# Varying an antibody against ribonuclease VapC

The target, ribonuclease VapC from Alphaproteobacteria: MADRLLLDTCAMIWLSQGEPVADAAMAAIDAVEAAGEPISLSVMSAWELGLLVATGRIASTKPPLRWFQDFVAAADVTVEAVTADILIASSCLPAPVHGDPMDRILIATAREHDLTIVTRDRAILAYGEAGHVRTLAC

The starting antibody Fv: VH: QVQLVQSGAEVKKPGASVKVSCKASGYILAFDDIHWVRQAPGQGLEWMGYIRFLSGKTKYNEKFKGKATMTSDTSASTAYMELSSLRSDDTAVYYCARNNLARGLALLYWGQGTTVTVSS VL: DIVMTQSPSTLSASVGDRVTITCKASQSISDWLAWYQQKPGKAPKLLISDATTLQSGVPSRFSGSGSGTEFTLTISSLQPDDFATYFCQQYYSKPYTFGQGTKLEIK

Here is the predicted structure of the unmutated complex.
């Protein structure tokens, strides 16, 4: 049974642009695809993508909503909603209690749906090493 | 940059099978698909389905399930479509085509087409 | 399945004419529509994606418009190179579907 994956926003951006991604992450993505399982993305990644484009942090040749929609369609992604349960869980995560609200929402989403987070974020990876969520470096 | 080069024309008898190849050059993204599109003589275009080149995941137009089988060989950078139990109405030009996810989902790159003729 | 209906099926025109080809979808496809040009014996060539986005290297006399269920390809001043068959295609939902084609002929 392949691990079920949750991409963070940066992973989505790199995959959509063909930027290098670690071999282990690519292998995990291929395994999920071959098993017929969907890859997950938090709906909050749309907000992050929009903000990154609006503030000039990343360049885009297309509107950020189209970028998000193209990726979701191409990757047959399940877009995970941010529910009240997830939001409250994100505030109540086991230590460490520091971190970006977006990271906390992503972690809570992964815990709720039993997903492995694909990320390069060191704080998320460290949280995974502590055993509080599964992570995969990309 | 990206080119799709297909195998040559085939003439087959009814009941036979044929396997068309589509060799991709250039970089292929994890979520780029090879689509197959058929065009019967003097007719329009029909989408047959796609294969996700790197993972081998397929989606078929229901009309072609059981008729077409799509596979990929990542080490050879080649996608294949096999047509089974050929009939005269399978006579068509078969195209492979590809999007570029960074550019969107429309079919940007097309192979030259492979003519399959089924005659007794 | 989403049915794509093009009109007209055949269009006769002269060099310099303004030409309009219409594509109607059986349900809303938002702006998930492409236009292709195909010359005899050749593969289709992508002209316009996302209903209105002109592809690199395509002459600016080509334009696309519309959203929802009705879409238009316009050639503002027809050139000899433009005599071809034109197809619309939706990629809103699978199976993807093409219009039946519009053959643009010299008058």
């Amino acid at each position: 049974m392949a691990d079920r994956l949750l991409l963070d926003t940066c992973a989505m951006i790199w995959l959509s642009q063909g930027e290098p991604v670690a071999d282990a992450a690519m292998a995990a993505i291929d395994a999920v695809e071959a098993a017929g399982e969907p890859i997950s993305l938090s709906v909050m990644s749309a907000w992050e993508l929009g903000l990154l484009v609006a503030t000039g942090r990343i360049a885009s040749t297309k509107p950020p909503l189209r970028w998000f929609q193209d990726f979701v369609a191409a990757a047959d992604v399940t877009v995970e909603a941010v529910t009240a349960d997830i939001l409250i869980a994100s505030s109540c995560l086991p230590a460490p209690v520091h971190g970006d609200p977006m990271d906390r929402i992503l972690i809570a989403t992964a815990r709720e749906h039993d997903l492995t987070i694909v990320t390069r974020d060191r704080a998320i990876l460290a949280y995974g090493e502590a055993g509080h969520v599964r992570t995969l470096a990309c | 940059q990206v080119q799709l080069v297909q195998s040559g024309a085939e003439v087959k008898k009814p009941g036979a099978s044929v396997k068309v190849s589509c060799k991709a050059s250039g970089y292929i993204l994890a979520f780029d698909d090879i689509h197959w599109v058929r065009q019967a003589p003097g007719q329009g275009l029909e989408w047959m389905g796609y294969i996700r080149f790197l993972s081998g995941k397929t989606k078929y137009n229901e009309k072609f399930k059981g008729k077409a089988t799509m596979t990929s060989d990542t080490s050879a950078s080649t996608a294949y479509m096999e047509l089974s139990s050929l009939r005269s109405d399978d006579t068509a030009v078969y195209y492979c085509a590809r999007n570029n996810l960074a550019r969107g989902l429309a079919l940007l790159y097309w192979g030259q087409g492979t003519t399959v003729t089924v005659s007794s | 399945d989403i049915v794509m209906t093009q009109s007209p099926s055949t269009l006769s025109a002269s060099v310099g004419d303004r030409v309009t080809i219409t594509c109607k979808a059986s349900q809303s496809i938002s702006d998930w529509l492409a236009w292709y040009q195909q010359k005899p014996g050749k593969a289709p060539k992508l002209l316009i994606s996302d209903a209105t986005t002109l592809q690199s290297g395509v002459p600016s006399r080509f334009s696309g418009s519309g959203s929802g269920t009705e879409f238009t390809l316009t050639i503002s001043s027809l050139q000899p190179d433009d005599f071809a068959t034109y197809f619309c295609q939706q990629y809103y939902s699978k199976p993807y579907t093409f219009g039946q084609g519009t053959k643009l002929e010299i008058k």

H: and L: mark the binder's heavy and light chains, and target residues carry no prefix. Numbering is sequential along each chain. All structures and effects on binding here were computed, so they are plausible estimates rather than measurements.

The site lay mostly on helices. H:Phe31 sat in a hydrophobic patch formed by Leu15, Ile29, Ile39, Phe71 and Ala75, while H:Tyr27 and H:Leu29 rested on the loop at Gly18. In CDR-H2, H:Arg52 paired with Glu33, and H:Lys57 with Glu33 and Asp76. CDR-H3 lay against Asp70, Phe71 and Ala74, and L:Asp31, L:Trp32 and L:Asp50 gathered around Arg66.

Each step was compared with the parent sequence, meaning the best design up to that point.

## 1. H:Asp33

Valine in place of H:Asp33 gave a predicted loss in affinity. Neither side chain touched the target steadily, so the contacts did not explain the result. The aspartate may have helped to shape CDR-H1, and it stayed.

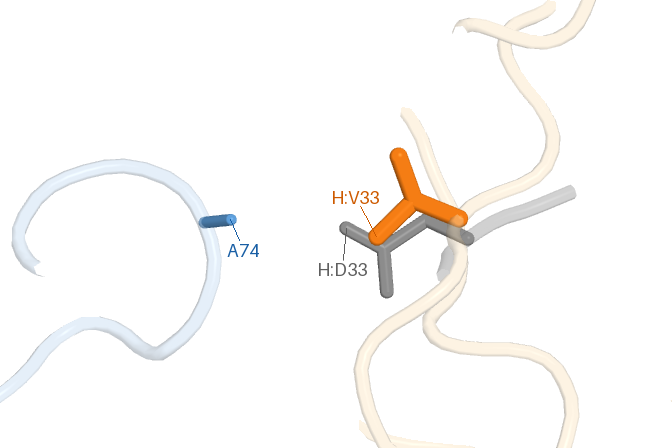
Valine in place of H:Asp33, with the old side chain gray, the new one orange and the target's Ala74 blue. Each close-up shows one of several predicted models, with close polar atoms joined by dashes; the text counts only contacts that most of the models share.

## 2. H:Leu29, H:Ala102 and H:Leu108

The likely effect of glycine in place of H:Leu29, proline in place of H:Ala102 and alanine in place of H:Leu108 was that binding got neither stronger nor weaker.

The glycine gave up Gly18, the proline met Gln17, and position 108 stayed off the interface. The binder shifted, gaining hydrogen bonds from CDR-H1 to Asp30, but H:Phe31 left Phe71 and H:Lys57 left Asp76. These changes may have cancelled out, and the parent sequence was kept.

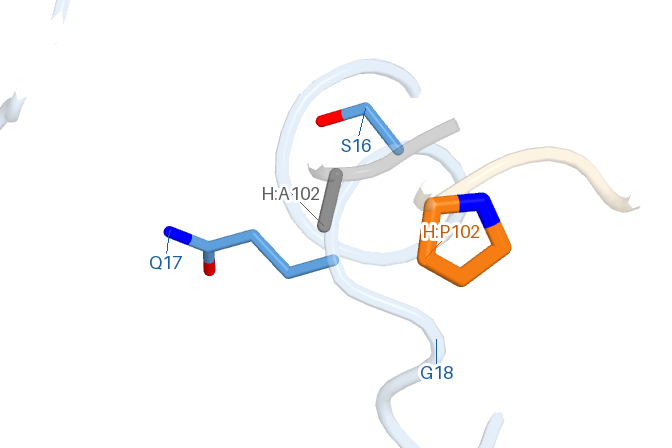
Proline in place of H:Ala102, with the target's Ser16, Gln17 and Gly18.

## 3. H:Leu29

Given glutamine in place of H:Leu29, the binder was expected to bind the target better. Glutamine rested on Gly18 as leucine had, and elsewhere H:Ser55 reached Asp30. A polar side chain may have suited the target's loop backbone, though the contacts offered no clear cause. This variant became the parent sequence.

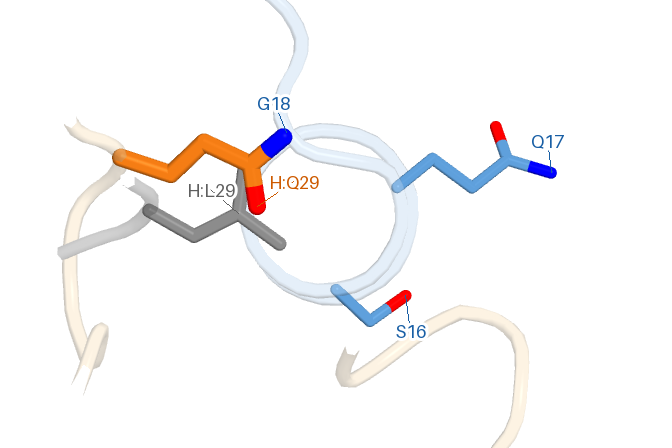
Glutamine in place of H:Leu29, with the target's Ser16, Gln17 and Gly18.

## 4. H:Asn99

The variant with lysine in place of H:Asn99 was predicted to bind about as well. The longer side chain reached from CDR-H3 to Ala74, whereas asparagine had no lasting contact. Meanwhile H:Gln29 moved from Gly18 to Met26, H:Ala30 moved from Met26 to Ile29 and Asp30, and H:Phe31 lost Leu15. The trade appeared even, and the edit was set aside.

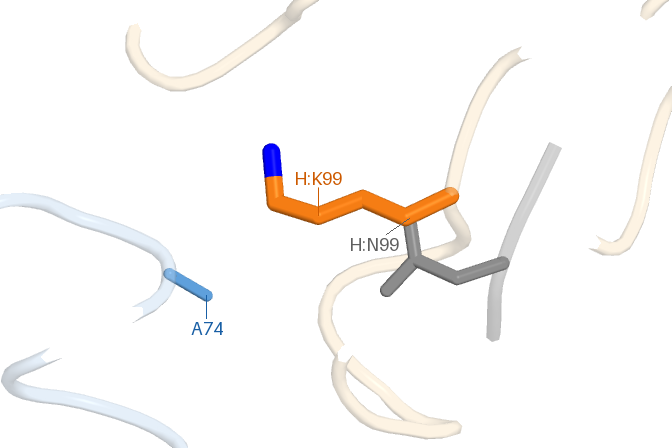
Lysine in place of H:Asn99, with the target's Ala74.

## 5. L:Trp32

Tyrosine in place of L:Trp32 was evaluated, and the modelled binder bound as strongly as the parent sequence. In that parent, the CDR-L1 tryptophan lay against Gln69. Tyrosine instead lay against Arg66 and hydrogen-bonded to Asp70, apparently an exchange of similar value. Tryptophan stayed.

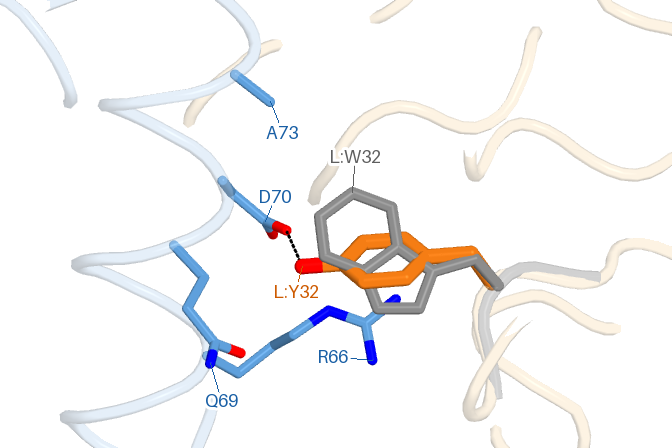
Tyrosine in place of L:Trp32, with the target's Arg66, Gln69, Asp70 and Ala73.

## 6. H:Ala30

Valine in place of H:Ala30 gave essentially no change in computed affinity. Valine kept alanine's contact with Met26 and added Ile29, while H:Ser55 lost Asp30. Extra hydrophobic bulk here seemed to be tolerated without reward, and the edit was not kept.

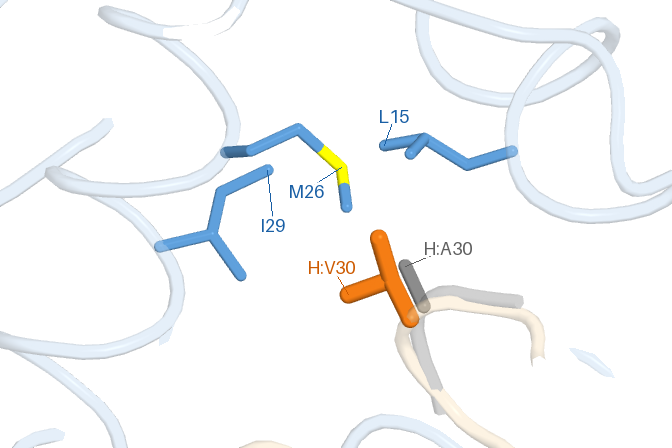
Valine in place of H:Ala30, with the target's Leu15, Met26 and Ile29.

## 7. H:Phe31, H:Arg103 and L:Trp32

The likely effect of leucine in place of H:Phe31, glutamine in place of H:Arg103 and glycine in place of L:Trp32 was that binding got far weaker.

The variant could not be placed reliably on the target, so its contacts were unknown. Previously, phenylalanine had filled the hydrophobic patch, tryptophan had covered Gln69, and arginine had only grazed Lys62. Removing both aromatic rings was a plausible cause, but no single edit could be blamed. All were dropped.

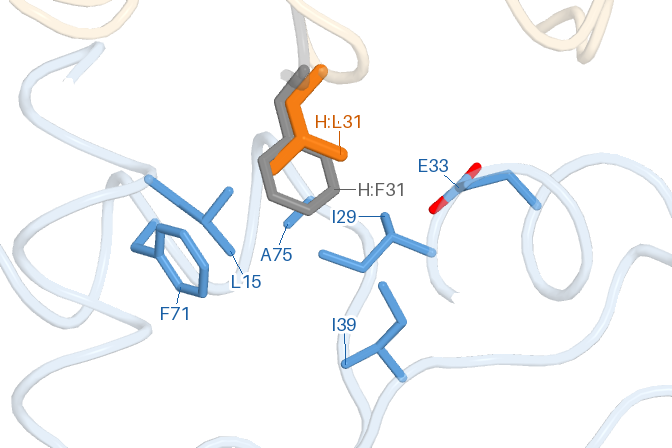
Leucine in place of H:Phe31, with the target's Leu15, Ile29, Glu33, Ile39, Phe71 and Ala75.

## 8. H:Phe31

Given lysine in place of H:Phe31, the binder was expected to bind far worse. Again no trustworthy arrangement of the complex emerged, this time after a lone edit. Lysine presumably could not replace the ring's packing, and burying its charge among Leu15, Ile29 and Phe71 would be costly. Phenylalanine stayed.

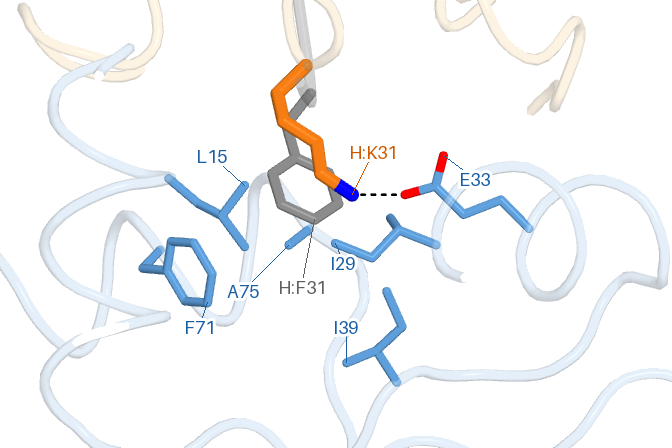
Lysine in place of H:Phe31, with the target's Leu15, Ile29, Glu33, Ile39, Phe71 and Ala75.

## 9. H:Gln29, H:Asn99 and L:Trp32

The variant with glycine in place of H:Gln29, lysine in place of H:Asn99 and tyrosine in place of L:Trp32 was predicted to bind better.

Glycine released Gly18, lysine reached Ala74, and tyrosine exchanged the Gln69 contact for hydrogen bonds to Arg66 and Asp70. The binder settled differently, with H:Tyr27 and the H:Ala30 backbone bonding to Asp30, and H:Lys57 parting from Asp76. The lysine and tyrosine had each been neutral alone, so the gain may have come from the glycine or from the combination. All three entered the parent sequence.

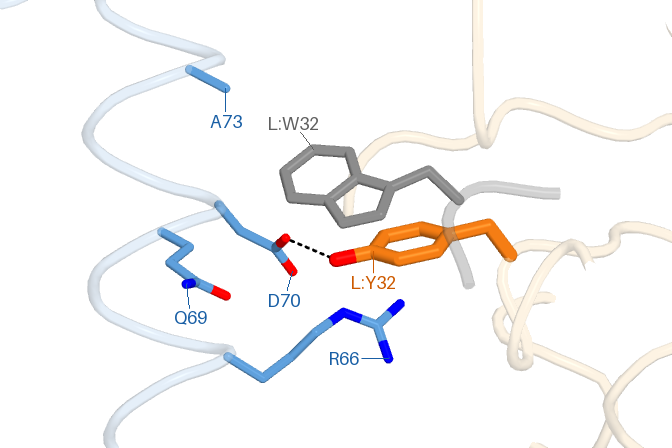
Tyrosine in place of L:Trp32, with the target's Arg66, Gln69, Asp70 and Ala73.

## 10. H:Gly29, H:Ala30 and H:Leu54

Glutamine in place of H:Gly29, serine in place of H:Ala30 and arginine in place of H:Leu54 were evaluated together. This binder was predicted to bind more strongly than the parent sequence.

Leucine had lain against Ala34 and the acidic Asp30 and Glu33. Arginine instead formed a salt bridge with Asp30 and stretched along Met26. Glutamine regained Gly18 and hydrogen-bonded to the Glu19 backbone, while serine kept only Ile29 among alanine's partners. As the binder shifted, H:Ser55 and H:Lys57 engaged Glu33. A better charge match to the acidic helix was a reasonable explanation, though arginine was not tested alone. All three edits were carried forward.

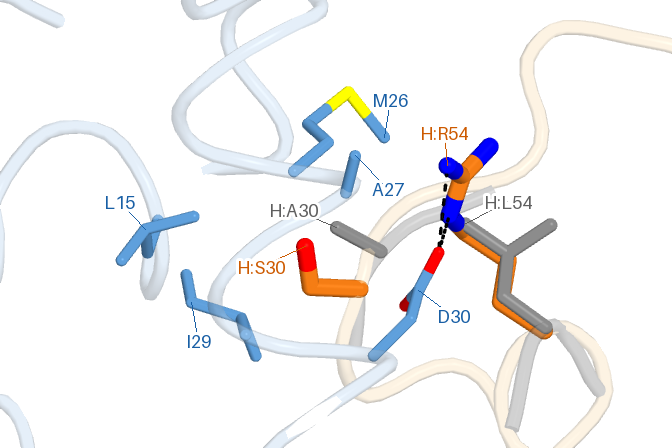
Arginine in place of H:Leu54 and serine in place of H:Ala30, with the old binder laid onto the new pose beside the target's Leu15, Met26, Ala27, Ile29 and Asp30.

## 11. H:Arg52

Leucine in place of H:Arg52 gave a predicted loss in affinity. Arginine had formed a salt bridge with Glu33 and a hydrogen bond to the Ala74 backbone. Leucine, shorter and nonpolar, could make neither and merely brushed Glu33, which probably accounted for the loss. Arginine stayed.

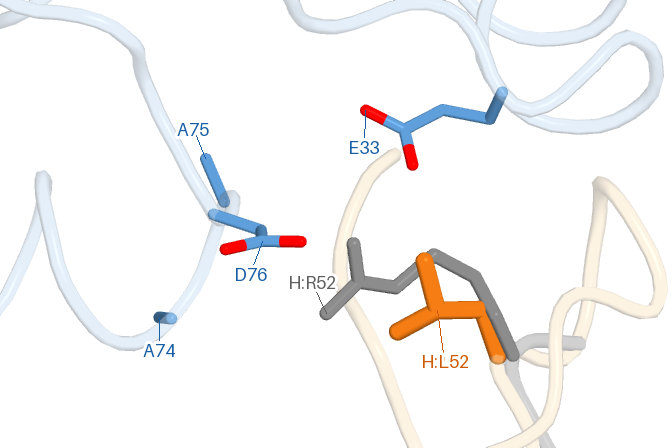
Leucine in place of H:Arg52, with the target's Glu33, Ala74, Ala75 and Asp76.

## 12. H:Gln29, H:Tyr50 and L:Asp31

The likely effect of valine in place of H:Gln29, arginine in place of H:Tyr50 and arginine in place of L:Asp31 was that binding got weaker.

Valine kept Gly18 but lost the bond to Glu19, and H:Arg50 skimmed Asp76 as tyrosine had. L:Arg31 bonded to Gln69 and Asp70, but put a positive charge beside Arg66, aspartate's former partner. H:Lys57 also lost its salt bridges. Poorer charge pairing may have been responsible, although the edits were not separated. None was kept.

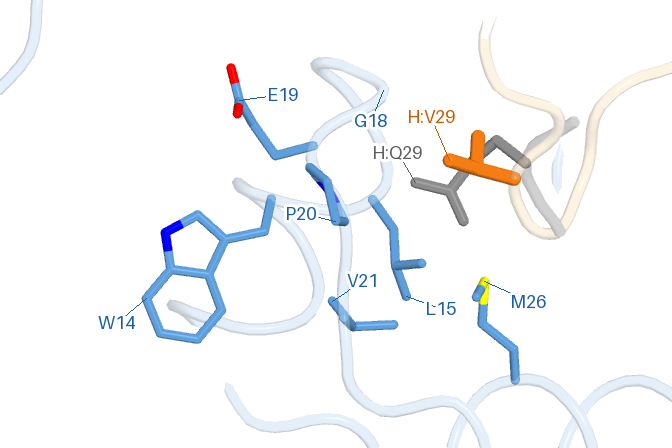
Valine in place of H:Gln29, with the target's Gly18, Glu19, Pro20 and neighbouring residues.

## 13. H:Gln29, H:Ser30 and H:Leu108

Given glycine in place of H:Gln29, alanine in place of H:Ser30 and alanine in place of H:Leu108, the binder was expected to bind much as before.

Glycine gave up Gly18 and Glu19, but H:Tyr27 moved onto both, perhaps compensating. H:Ala30 kept Ile29 and added Met26, and position 108 again made no lasting contact. The parent sequence was unchanged.

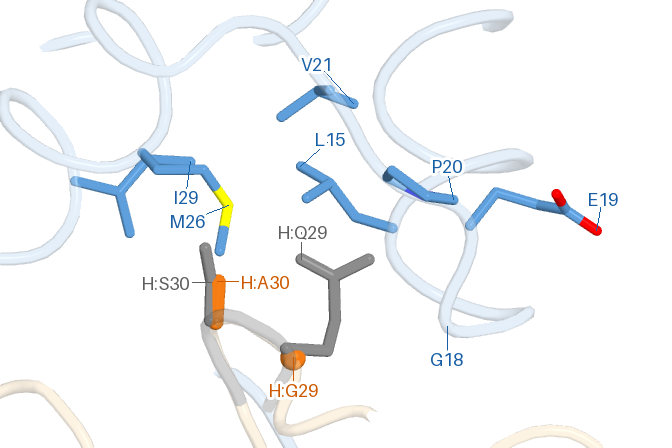
Alanine in place of H:Ser30 and glycine in place of H:Gln29, with target residues including Gly18, Glu19, Met26 and Ile29.

## 14. H:Gln29

The variant with only glycine in place of H:Gln29 was predicted to bind about as well. Glutamine's contacts with Gly18 and Glu19 disappeared, and H:Tyr27 again covered Gly18. Glutamine stayed, but it seemed dispensable in this background and was therefore unlikely to explain step 10 by itself.

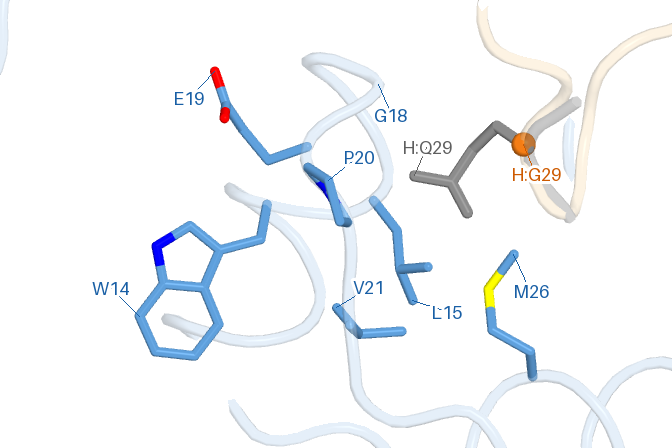
Glycine in place of H:Gln29, with target residues including Gly18, Glu19, Pro20 and Met26.

## 15. H:Tyr27, H:Gly104 and L:Tyr91

Methionine in place of H:Tyr27, histidine in place of H:Gly104 and glutamate in place of L:Tyr91 were evaluated together. The modelled binder bound far more weakly than the parent sequence.

Methionine lost tyrosine's contacts with Pro20 and Met26. Histidine pressed against Asp70 and Phe71, where glycine had hardly met the target. Glutamate lost a faint contact with Arg66, and L:Tyr32 no longer hydrogen-bonded to that residue. Lost aromatic packing or crowding in CDR-H3 could have contributed, and all three edits were dropped.

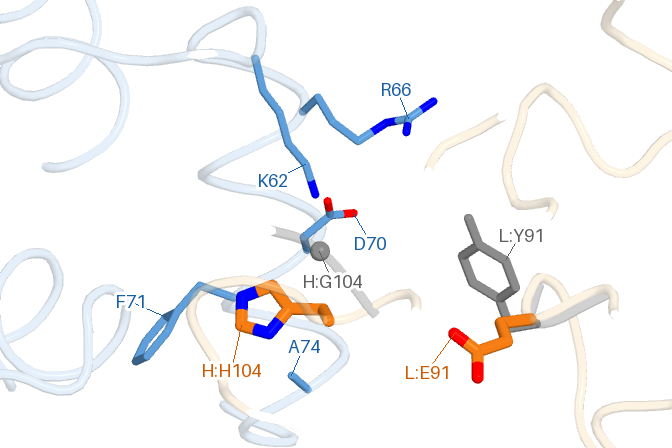
Histidine in place of H:Gly104 and glutamate in place of L:Tyr91, with the target's Lys62, Arg66, Asp70, Phe71 and Ala74.

## 16. H:Tyr50, H:Ser55 and L:Tyr32

Tryptophan in place of H:Tyr50, arginine in place of H:Ser55 and phenylalanine in place of L:Tyr32 gave a loss in computed affinity.

Tryptophan lost the glancing contact with Asp76. Arginine traded serine's hydrogen bond to Glu33 for contact with Asp30, without a salt bridge. Phenylalanine still lay against Arg66 but, lacking a hydroxyl, lost the hydrogen bonds to Arg66 and Asp70. The missing polar contacts may have mattered, though no edit was isolated. The parent sequence stood.

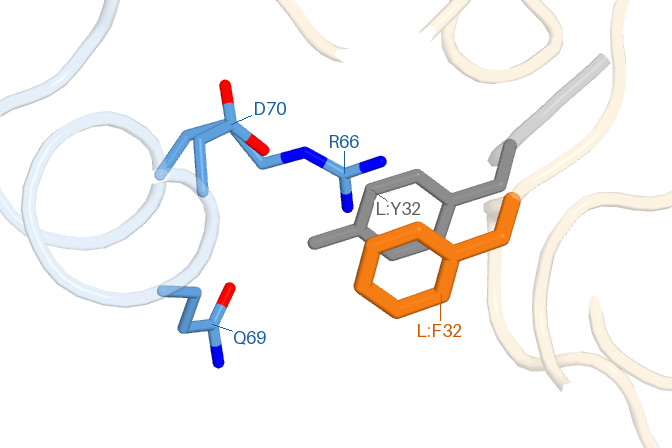
Phenylalanine in place of L:Tyr32, with the target's Arg66, Gln69 and Asp70.

## 17. H:Ser30

The likely effect of alanine in place of H:Ser30 was that binding got neither stronger nor weaker. Contact moved from Ile29 to Met26, and H:Ser55 lost its bond to Glu33, as it had without evident cost in steps 13 and 14. Serine stayed. With positions 29 and 30 both tolerant of reversal, H:Arg54 became the likeliest source of the gain in step 10.

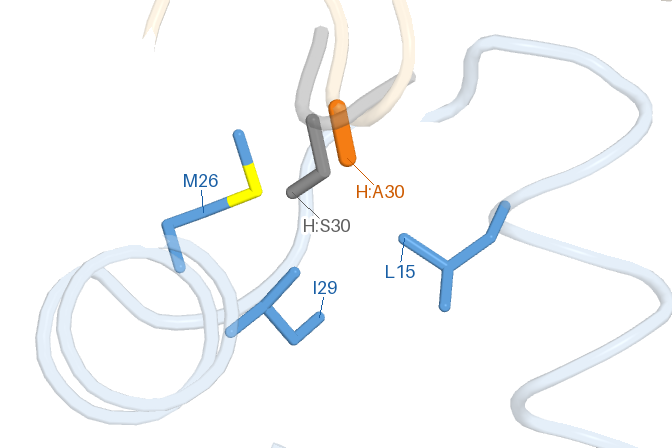
Alanine in place of H:Ser30, with the target's Leu15, Met26 and Ile29.

## The final design and the target's preferences

The best design overall came from step 10: VH: QVQLVQSGAEVKKPGASVKVSCKASGYIQSFDDIHWVRQAPGQGLEWMGYIRFRSGKTKYNEKFKGKATMTSDTSASTAYMELSSLRSDDTAVYYCARKNLARGLALLYWGQGTTVTVSS VL: DIVMTQSPSTLSASVGDRVTITCKASQSISDYLAWYQQKPGKAPKLLISDATTLQSGVPSRFSGSGSGTEFTLTISSLQPDDFATYFCQQYYSKPYTFGQGTKLEIK

It differed from the start by H:Gln29, H:Ser30, H:Arg54, H:Lys99 and L:Tyr32. It was predicted to bind far better, and its interface was modelled with confidence.

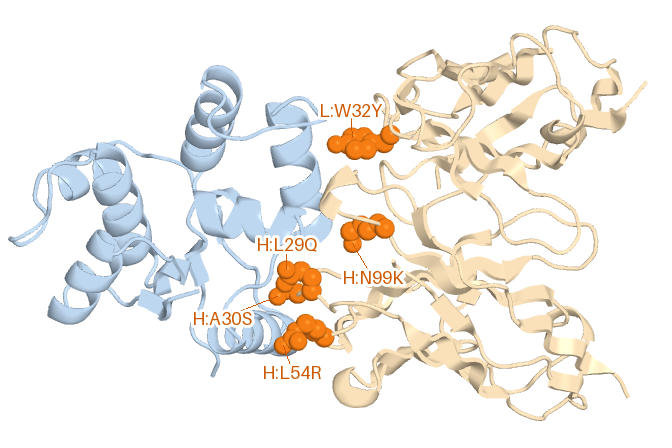
The whole final complex, with the target pale blue, the binder pale orange and the side chains that differ from the start as orange spheres.

The predictions favored a hydrophobic anchor surrounded by matched charges. The aromatic ring of H:Phe31 occupied the patch around Leu15, Ile29, Phe71 and Ala75, with nonpolar H:Leu101 and H:Leu105 alongside at Ala74. Long, basic side chains at H:Arg52, H:Arg54 and H:Lys57 met the acidic Asp30, Glu33 and Asp76, with the most direct evidence for H:Arg52.

On the light chain, the favored designs kept acidic L:Asp31 and L:Asp50 facing Arg66. The hydrogen-bonding ring of L:Tyr32, like H:Lys99, featured in a gain only alongside other edits. Heavy-chain position 29 preferred glutamine to leucine but also accepted glycine, and position 30 accepted alanine, serine or valine.

The predictions argued against lysine at H:Phe31, leucine at H:Arg52 and valine at H:Asp33, even though that aspartate made no steady target contact. Less certainly, since the edits came in groups, they discouraged a positive charge beside Arg66, added bulk at H:Gly104, and removal of the aromatic rings or the L:Tyr32 hydroxyl around the site.